# Reading an antibody interface with a Bacteroidia HTH protein

A helix-borne tryptophan, one turn from a second, marks this site on a DNA-binding helix-turn-helix (HTH) domain-containing protein from Bacteroidia. The binder is an antibody Fv. Every structure and outcome here is a computed prediction, with no laboratory measurement behind it.

Target sequence: MKYRTMNRKELAMELDISTSTLWRRMKKLDPVFLEHIKGHSLLLENEVKFIHENVEWRAKWEIGILDRK

Starting binder: VH: QVQLQQSGPGLVKPSQTLSLTCGISGDSIDKLFVLFNWLRQSPSRGLEWLGRTYFFSGVINDYAVSMKSRITINPDTSRNQFSLQLNSVTPEDTAVYYCARKPMMTPEDNDWRISVWGRGTLVTVSS VL: QSVLTQPPSASGTPGQRVTISCSGSSSNIGKADVNWYQQVPGKPPKLLIYYDNRRPSGVSDRFSGSKSGTSASLAISGLQSEDEADYYCEATDSSTLAWVFGGGTKLTVL

Computed backbone of the complex, before any changes:
Amino acid sequence: MKYRTMNRKELAMELDISTSTLWRRMKKLDPVFLEHIKGHSLLLENEVKFIHENVEWRAKWEIGILDRK
Amino acid sequence: QVQLQQSGPGLVKPSQTLSLTCGISGDSIDKLFVLFNWLRQSPSRGLEWLGRTYFFSGVINDYAVSMKSRITINPDTSRNQFSLQLNSVTPEDTAVYYCARKPMMTPEDNDWRISVWGRGTLVTVSS
Amino acid sequence: QSVLTQPPSASGTPGQRVTISCSGSSSNIGKADVNWYQQVPGKPPKLLIYYDNRRPSGVSDRFSGSKSGTSASLAISGLQSEDEADYYCEATDSSTLAWVFGGGTKLTVL
């Protein structure tokens, strides 16, 4: 996907997941990152990139897909 | 590949300022979403987190509540390092001091450099 | 005085399984990933477990982590003399954003 400023609903659509799934996956992100985006309606381009890369990796990890070696 | 090299004096007199430096190789101090932390360890208090510096939309520093009045942490992008200054030290500040790097991001495939620590610097506060 | 509570010591004989507990609160272990560190005397802490139950490359599968509610556990199976070390749990506290640690557990291999 092209990273751009967007809200959480738009991000869920870009990731082809529900907003509730995005919310659950985002809860596992670094607490310092979460505090800095708390209450923001828009996520900046680099924040969107960070979320996309981290929630995808965490989801794959939870079901054992990621290659650790 | 990422390594942290600590430097600074090992003996500091009471009421003076403790100053330590942590140099970074294999990564940049201004890399976004990477936490650069200072910690210390003593027999009486165990491991304590002191504070951190990191780049988000600019430089951000977080300090432990107990340390806020005495501590300063600064990045130095020209030297690729970050410093700790702790003012008005007492013998209770005697500890092994560590710097540690922790990225906020999940590591890319097969990269487990999630938490890298310096080797530690024993700082003794004594007259 | 540590924010997270660990037993101060644990012991076992070679080949046995040992567990080390770590108790916290809803603002730390309840909301954030738990990490575990092994520390051999004279060295810095070394990451042993992250994200509650994941092992970095190079860490033996004899080490495993788990979490339930506000408590976490490190298990060491097939205990070996080289496992004799101090073990610390760690989490970020969501209310302060500080790293909080357990007091450490000294593991003795008998």
């Amino acid at each position: 996907m092209k990273y751009r400023t967007m809200n959480r609903k738009e991000l869920a659509m870009e990731l082809d997941i529900s907003t509730s799934t995005l919310w659950r996956r985002m809860k596992k992100l670094d607490p310092v990152f979460l505090e800095h985006i708390k209450g923001h309606s828009l996520l900046l381009e680099n924040e969107v990139k960070f979320i996309h890369e981290n929630v995808e990796w965490r989801a794959k990890w939870e079901i054992g897909i990621l290659d650790r070696k | 590949q990422v390594q942290l090299q600590q430097s600074g004096p090992g003996l500091v007199k009471p009421s003076q300022t403790l100053s330590l430096t942590c140099g970074i190789s294999g990564d940049s101090i201004d890399k976004l979403f990477v936490l650069f932390n200072w910690l210390r360890q003593s027999p009486s208090r165990g491991l304590e987190w002191l504070g951190r510096t990191y780049f988000f939309s600019g430089v951000i520093n977080d300090y432990a509540v107990s340390m806020k009045s005495r501590i300063t942490i600064n990045p130095d992008t020209s030297r690729n390092q970050f410093s700790l200054q702790l003012n008005s030290v007492t013998p209770e500040d005697t500890a092994v001091y560590y710097c540690a790097r922790k990225p906020m991001m999940t590591p890319e495939d097969n990269d487990w450099r999630i938490s890298v620590w310096g080797r530690g610097t024993l700082v003794t506060v004594s007259s | 005085q540590s924010v997270l509570t660990q037993p101060p010591s644990a012991s076992g004989t070679p080949g046995q399984r040992v567990t080390i507990s770590c108790s916290g609160s809803s603002s730390n272990i309840g909301k954030a990933d738990v990490n575990w560190y092994q520390q051999v005397p004279g060295k810095p802490p070394k990451l042993l477990i992250y994200y509650d139950n994941r092992r970095p490359s190079g860490v033996s599968d004899r080490f495993s982590g788990s979490k339930s509610g506000t408590s976490a556990s490190l298990a060491i199976s097939g205990l070996q003399s080289e496992d004799e070390a101090d073990y610390y749990c760690e989490a970020t506290d969501s209310s302060t954003l500080a790293w909080v640690f357990g007091g450490g557990t000294k593991l003795t291999v008998l």

Binder residues carry HC (heavy chain) or LC (light chain), and unprefixed residues are the target's. Numbering is sequential along each chain rather than by an antibody scheme. Each round mutates the incumbent, the best design so far, and is compared with it.

## Round 1

How would predicted binding shift with N to Q at HC position 110?

It would probably hold steady, so the starting design stays. Neither amide at this CDR-H3 position keeps a stable contact with the target, so the extra length has little to act on.

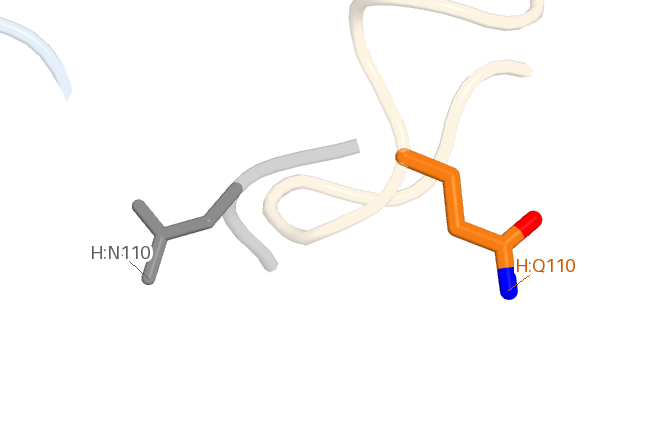
HC N to Q at 110 has no target residue close enough to draw; close-ups show old side chains gray, new ones orange and the target blue. The close-ups each come from a single predicted structure, whose polar contacts are dashed; the text goes by what most predictions agree on, which may be fewer bonds.

## Round 2

Do L to F at HC position 35, I to A at HC 60 and T to E at HC 106 strengthen or weaken the modelled complex?

They do neither and are dropped. In CDR-H1, the ring keeps V32 and adds D30, while HC M104 loses V32. In CDR-H2, the small alanine only brushes H36, where isoleucine fitted snugly. HC 106 stays peripheral. Gains and losses may cancel.

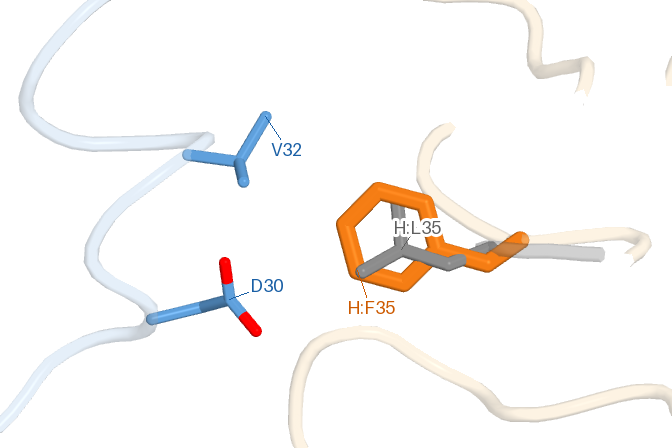
HC L to F at 35, with D30 and V32.

## Round 3

For predicted binding, is the CDR-H3 variant with M to R at HC position 104, P to I at HC 107 and E to V at HC 108 an upgrade or a downgrade?

A downgrade. Methionine lies against D30, V32, F33 and F50, whereas arginine only skims F50 and E53. HC I107 gains E56 and W57, but HC V108 loses W57. A charge probably suits methionine's largely hydrophobic site poorly, though no mutation is tested alone.

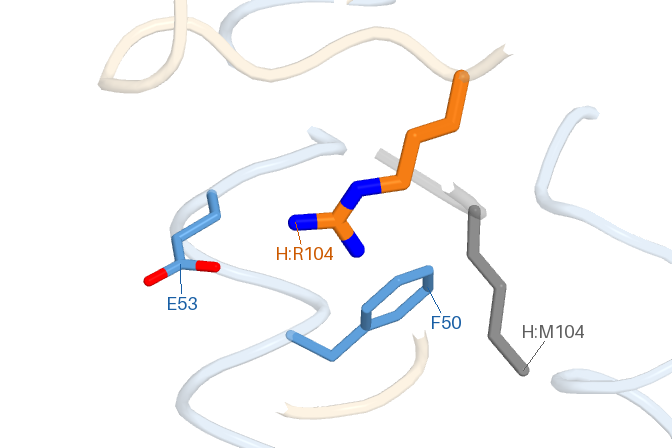
HC M to R at 104, with F50 and E53.

## Round 4

How would predicted binding respond to F to N at HC position 56, M to L at HC 105 and Y to W at LC 51?

It would likely weaken sharply, and the variant cannot be placed reliably on the target. The originals meet F33, H36 and E47 (HC F56), F50, N54 and W57 (HC M105), and W61 (LC Y51). Disturbing three aromatic contact areas together may be too much.

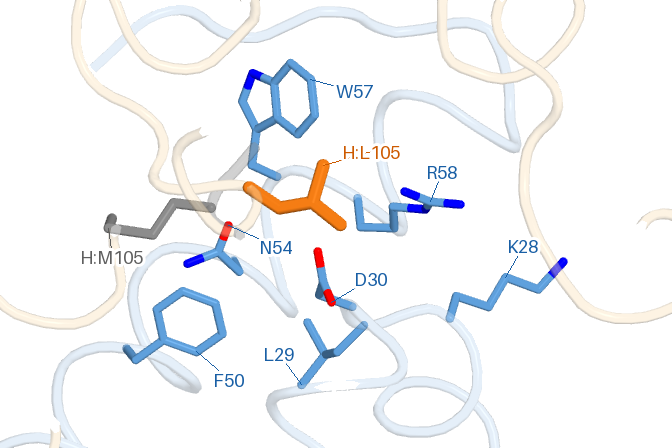
HC M to L at 105, with target residues including F50, N54 and W57.

## Round 5

Does R to K at LC position 54 strengthen or weaken the modelled complex?

It does neither, and the incumbent stands. In CDR-L2, lysine gives up arginine's contact with W61, while LC Y51 gains a hydrogen bond to the K28 backbone, possibly compensating.

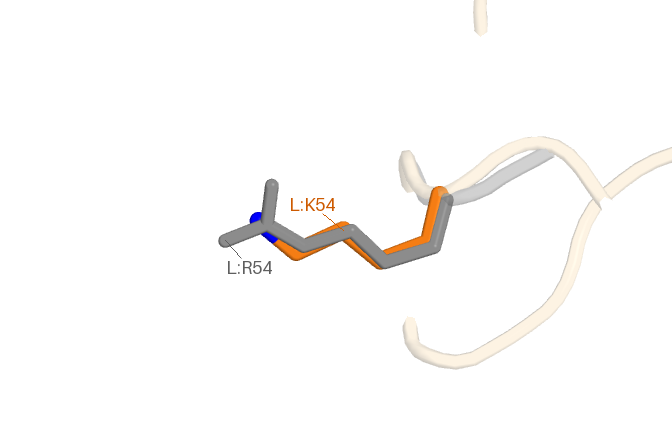
LC R to K at 54, with no target residue close enough to draw.

## Round 6

Is D to N at LC position 33 an upgrade or a downgrade for predicted binding?

Neither; it is a sideways move and is not kept. The CDR-L1 aspartate forms a salt bridge with R58, while neutral asparagine only grazes K28 and R58. The bridge apparently adds little, perhaps because water competes for both charges.

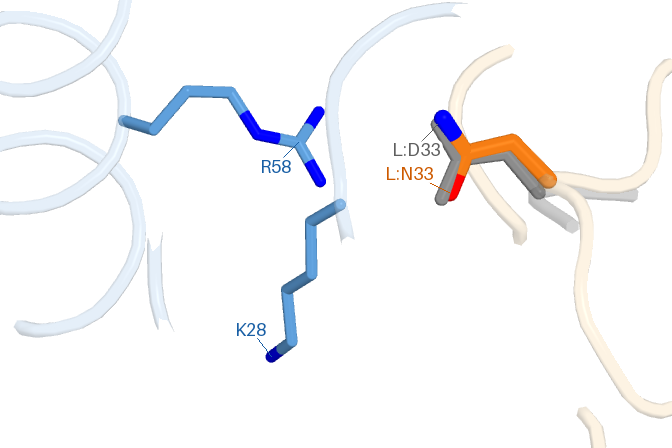
LC D to N at 33, with K28 and R58.

## Round 7

How would predicted binding shift with L to I at HC position 35, Y to F at HC 54 and Y to R at LC 51?

It would likely weaken. Isoleucine still meets V32, but HC F54 lacks the hydroxyl that hydrogen-bonds to H36, and LC R51 loses W61. The pose moves, and a new bond from the HC M105 backbone to D30 apparently cannot compensate. No single mutation can be blamed.

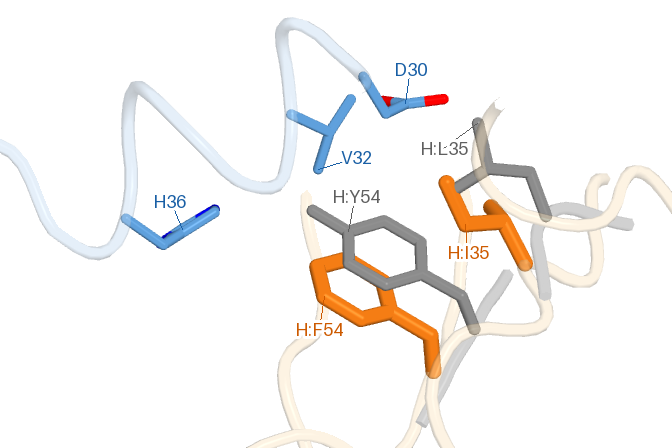
HC Y to F at 54 and L to I at 35, with D30, V32 and H36.

## Round 8

Does F to M at HC position 33 strengthen or weaken the modelled complex?

It weakens it. Both CDR-H1 side chains touch the target's F33, N46 and F50, so the contacts alone do not explain this. A rigid, flat ring may fit those phenylalanines better than a flexible chain.

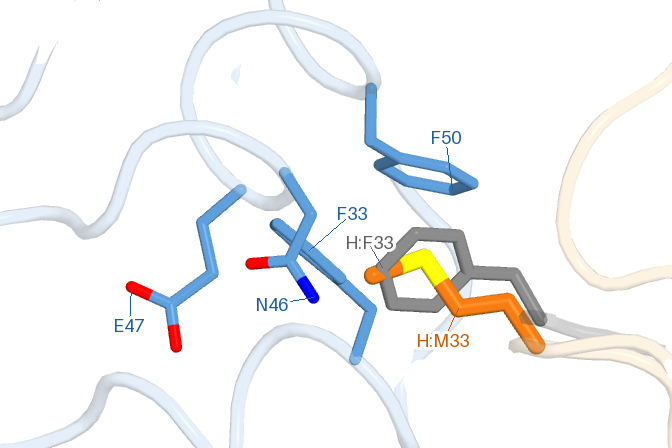
HC F to M at 33, with the target's F33, N46, E47 and F50.

## Round 9

For predicted binding, is the variant with D to V at HC position 109, D to Y at LC 33 and R to E at LC 54 an upgrade or a downgrade?

Neither, so it is set aside. Valine gives CDR-H3 a new contact with W57, tyrosine trades the R58 salt bridge for contact with K28, and glutamate lets go of W61. These exchanges may balance.

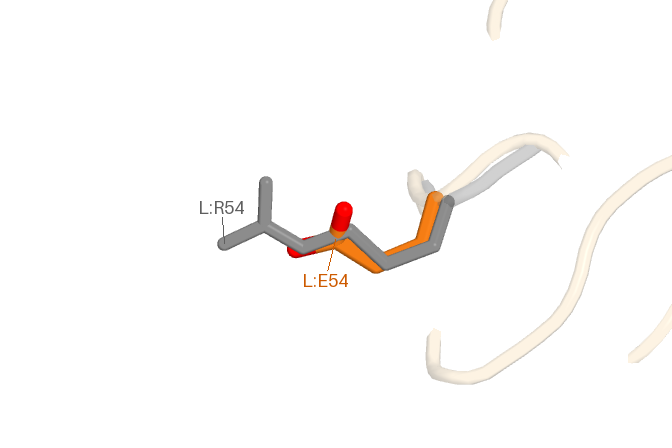
LC R to E at 54, with no target residue close enough to draw.

## Round 10

How would predicted binding shift with K to Y at LC position 31?

It would probably not shift, and the starting design remains. The CDR-L1 lysine has no lasting partner, while tyrosine rests against P31. Aromatic rings often pair well with proline, but this contact brings no evident gain.

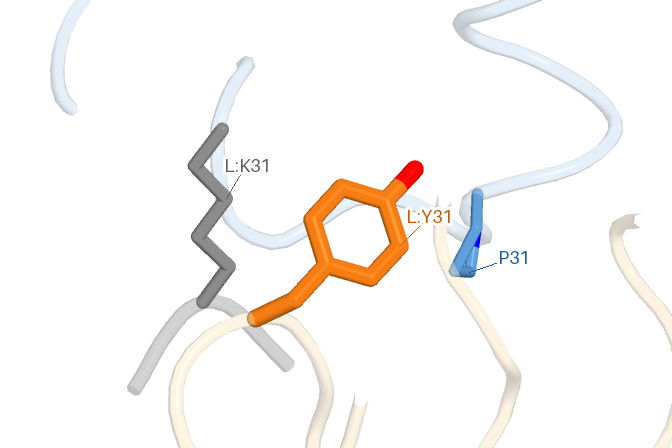
LC K to Y at 31, with P31.

## Round 11

Does L to F at HC position 35, on its own, strengthen or weaken the modelled complex?

It strengthens it, giving a new incumbent. Leucine reaches only V32, whereas the broader ring spans D30 and V32, probably filling the space better even though HC M104 loses V32. The accompanying mutations in round 2 seem to have masked this benefit.

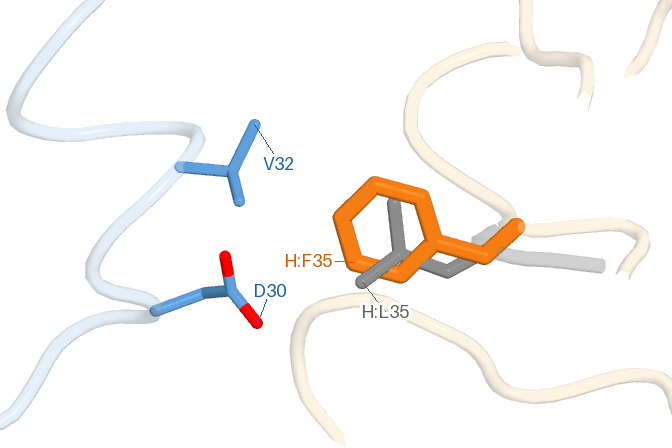
HC L to F at 35, with D30 and V32.

## Round 12

Is the variant with D to S at HC position 30, F to L at HC 56 and S to I at LC 94 an upgrade or a downgrade for predicted binding?

An upgrade, and all three mutations carry forward. In CDR-H2, leucine keeps F33, H36 and E47, and its backbone hydrogen-bonds to N46. HC L32 and HC F33 gain K49, and HC M105 gains D30. HC F33 and HC M104 leave the target's F33, and HC Y54 loses its bond to H36. HC 30 stays clear of the target and LC 94 only skims P31, so the smaller leucine plausibly drives the rearrangement, though it is not isolated.

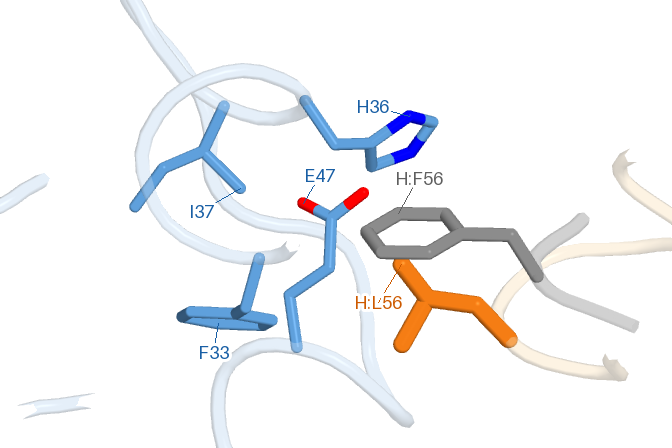
HC F to L at 56, with F33, H36, I37 and E47.

## Round 13

How would predicted binding shift with F to L at HC position 35, I to K at HC 60 and T to Q at HC 106?

It would likely weaken. Leucine loses D30, lysine loosens the contact with H36, and HC 106 remains marginal. The pose moves and the K49 contacts vanish. Round 11 makes the missing ring a likely contributor.

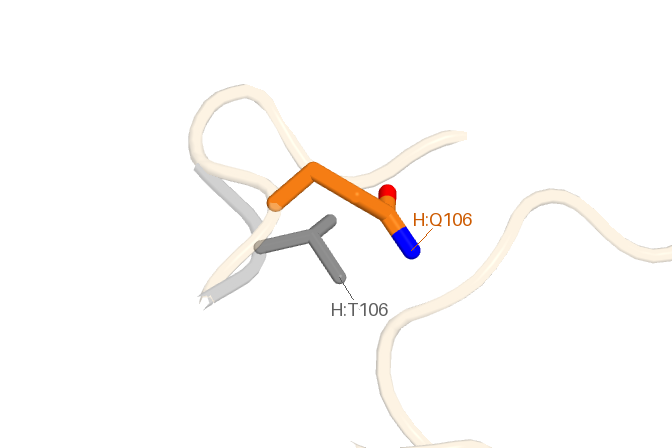
HC T to Q at 106, with no target residue close enough to draw.

## Round 14

Do L to F at HC position 56, T to D at HC 106 and R to N at LC 54 strengthen or weaken the modelled complex?

They weaken it greatly. Phenylalanine adds I37, but the backbone bond to N46 and the K49 contacts disappear, largely undoing round 12's rearrangement. Aspartate only brushes N54, while LC N54 hydrogen-bonds to W61. The loss cannot be assigned to one mutation.

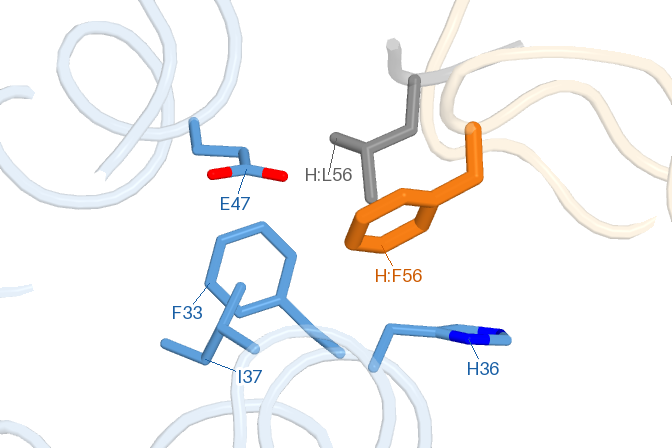
HC L to F at 56, with F33, H36, I37 and E47.

## Round 15

For predicted binding, is the variant with F to A at HC position 35, M to H at HC 104 and R to D at LC 54 an upgrade or a downgrade?

A steep downgrade. Alanine reaches neither D30 nor V32, and LC T92 loses P31. Histidine keeps F50, adds V32 and hydrogen-bonds to D30, while aspartate still meets W61. The space vacated by the ring is a plausible, unproven cause.

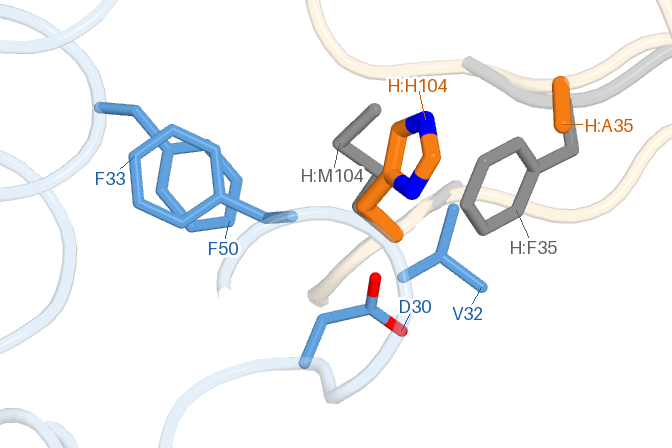
HC M to H at 104 and F to A at 35, with D30, V32, F33 and F50.

## Round 16

How would predicted binding shift with R to L at LC position 54?

It would likely weaken greatly. Leucine keeps W61 and adds W57, but the pose moves, breaking the K49 contacts and that between HC L56 and F33. Since lysine and glutamate are tolerated in the starting design, lost charge is a doubtful explanation. Leucine may instead draw the binder toward the tryptophans at the heavy chain's expense.

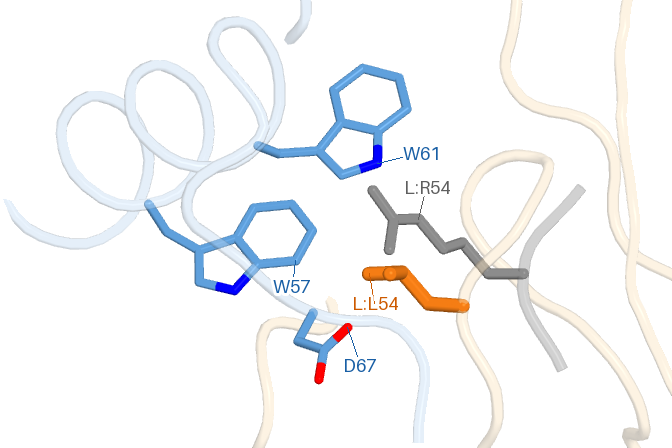
LC R to L at 54, with W57, W61 and D67.

## Round 17

Does F to I at HC position 35 strengthen or weaken the modelled complex?

It weakens it. Isoleucine holds V32 but misses D30, the pose moves, and the K49 contacts go. Hydrophobicity without the ring's reach seems insufficient.

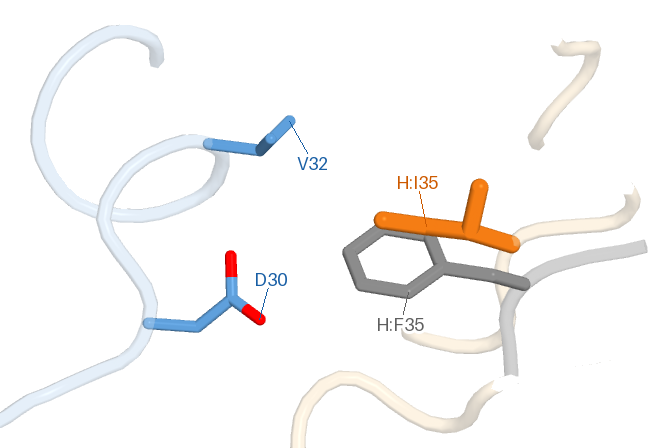
HC F to I at 35, with D30 and V32.

## Round 18

Is F to E at HC position 35 an upgrade or a downgrade for predicted binding?

A downgrade, so the incumbent stays. Glutamate gives up V32 and places a negative charge near D30, which probably repels it. The K49 contacts are again lost.

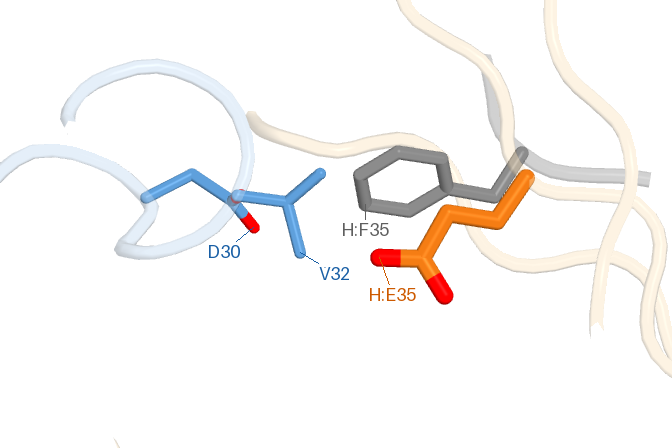
HC F to E at 35, with D30 and V32.

## What this target wants

The best design comes from round 12, with a confidently modelled interface and predicted binding far better than the start's. It carries D to S at HC 30, L to F at HC 35, F to L at HC 56 and S to I at LC 94.

Final binder: VH: QVQLQQSGPGLVKPSQTLSLTCGISGDSISKLFVFFNWLRQSPSRGLEWLGRTYFLSGVINDYAVSMKSRITINPDTSRNQFSLQLNSVTPEDTAVYYCARKPMMTPEDNDWRISVWGRGTLVTVSS VL: QSVLTQPPSASGTPGQRVTISCSGSSSNIGKADVNWYQQVPGKPPKLLIYYDNRRPSGVSDRFSGSKSGTSASLAISGLQSEDEADYYCEATDISTLAWVFGGGTKLTVL

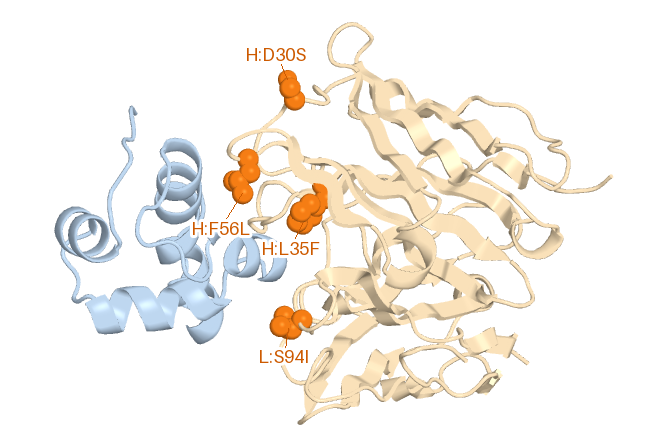
The whole final complex, with the target pale blue, the binder pale orange and side chains that differ from the start as orange spheres.

The predictions most clearly favor two phenylalanines: HC 35 across D30 and V32, and HC 33 against N46, K49 and F50. With less certainty, since these positions change only in combinations, they favor leucine at HC 56 and isoleucine at HC 60 beside H36, methionines at HC 104 and 105 around F50, and tyrosine at LC 51 against W61. The starting salt bridge to R58 appears dispensable.

They disfavor smaller or acidic side chains at HC 35, methionine at HC 33 and leucine in place of arginine at LC 54. Added contacts offer no predicted advantage when they unseat the heavy chain.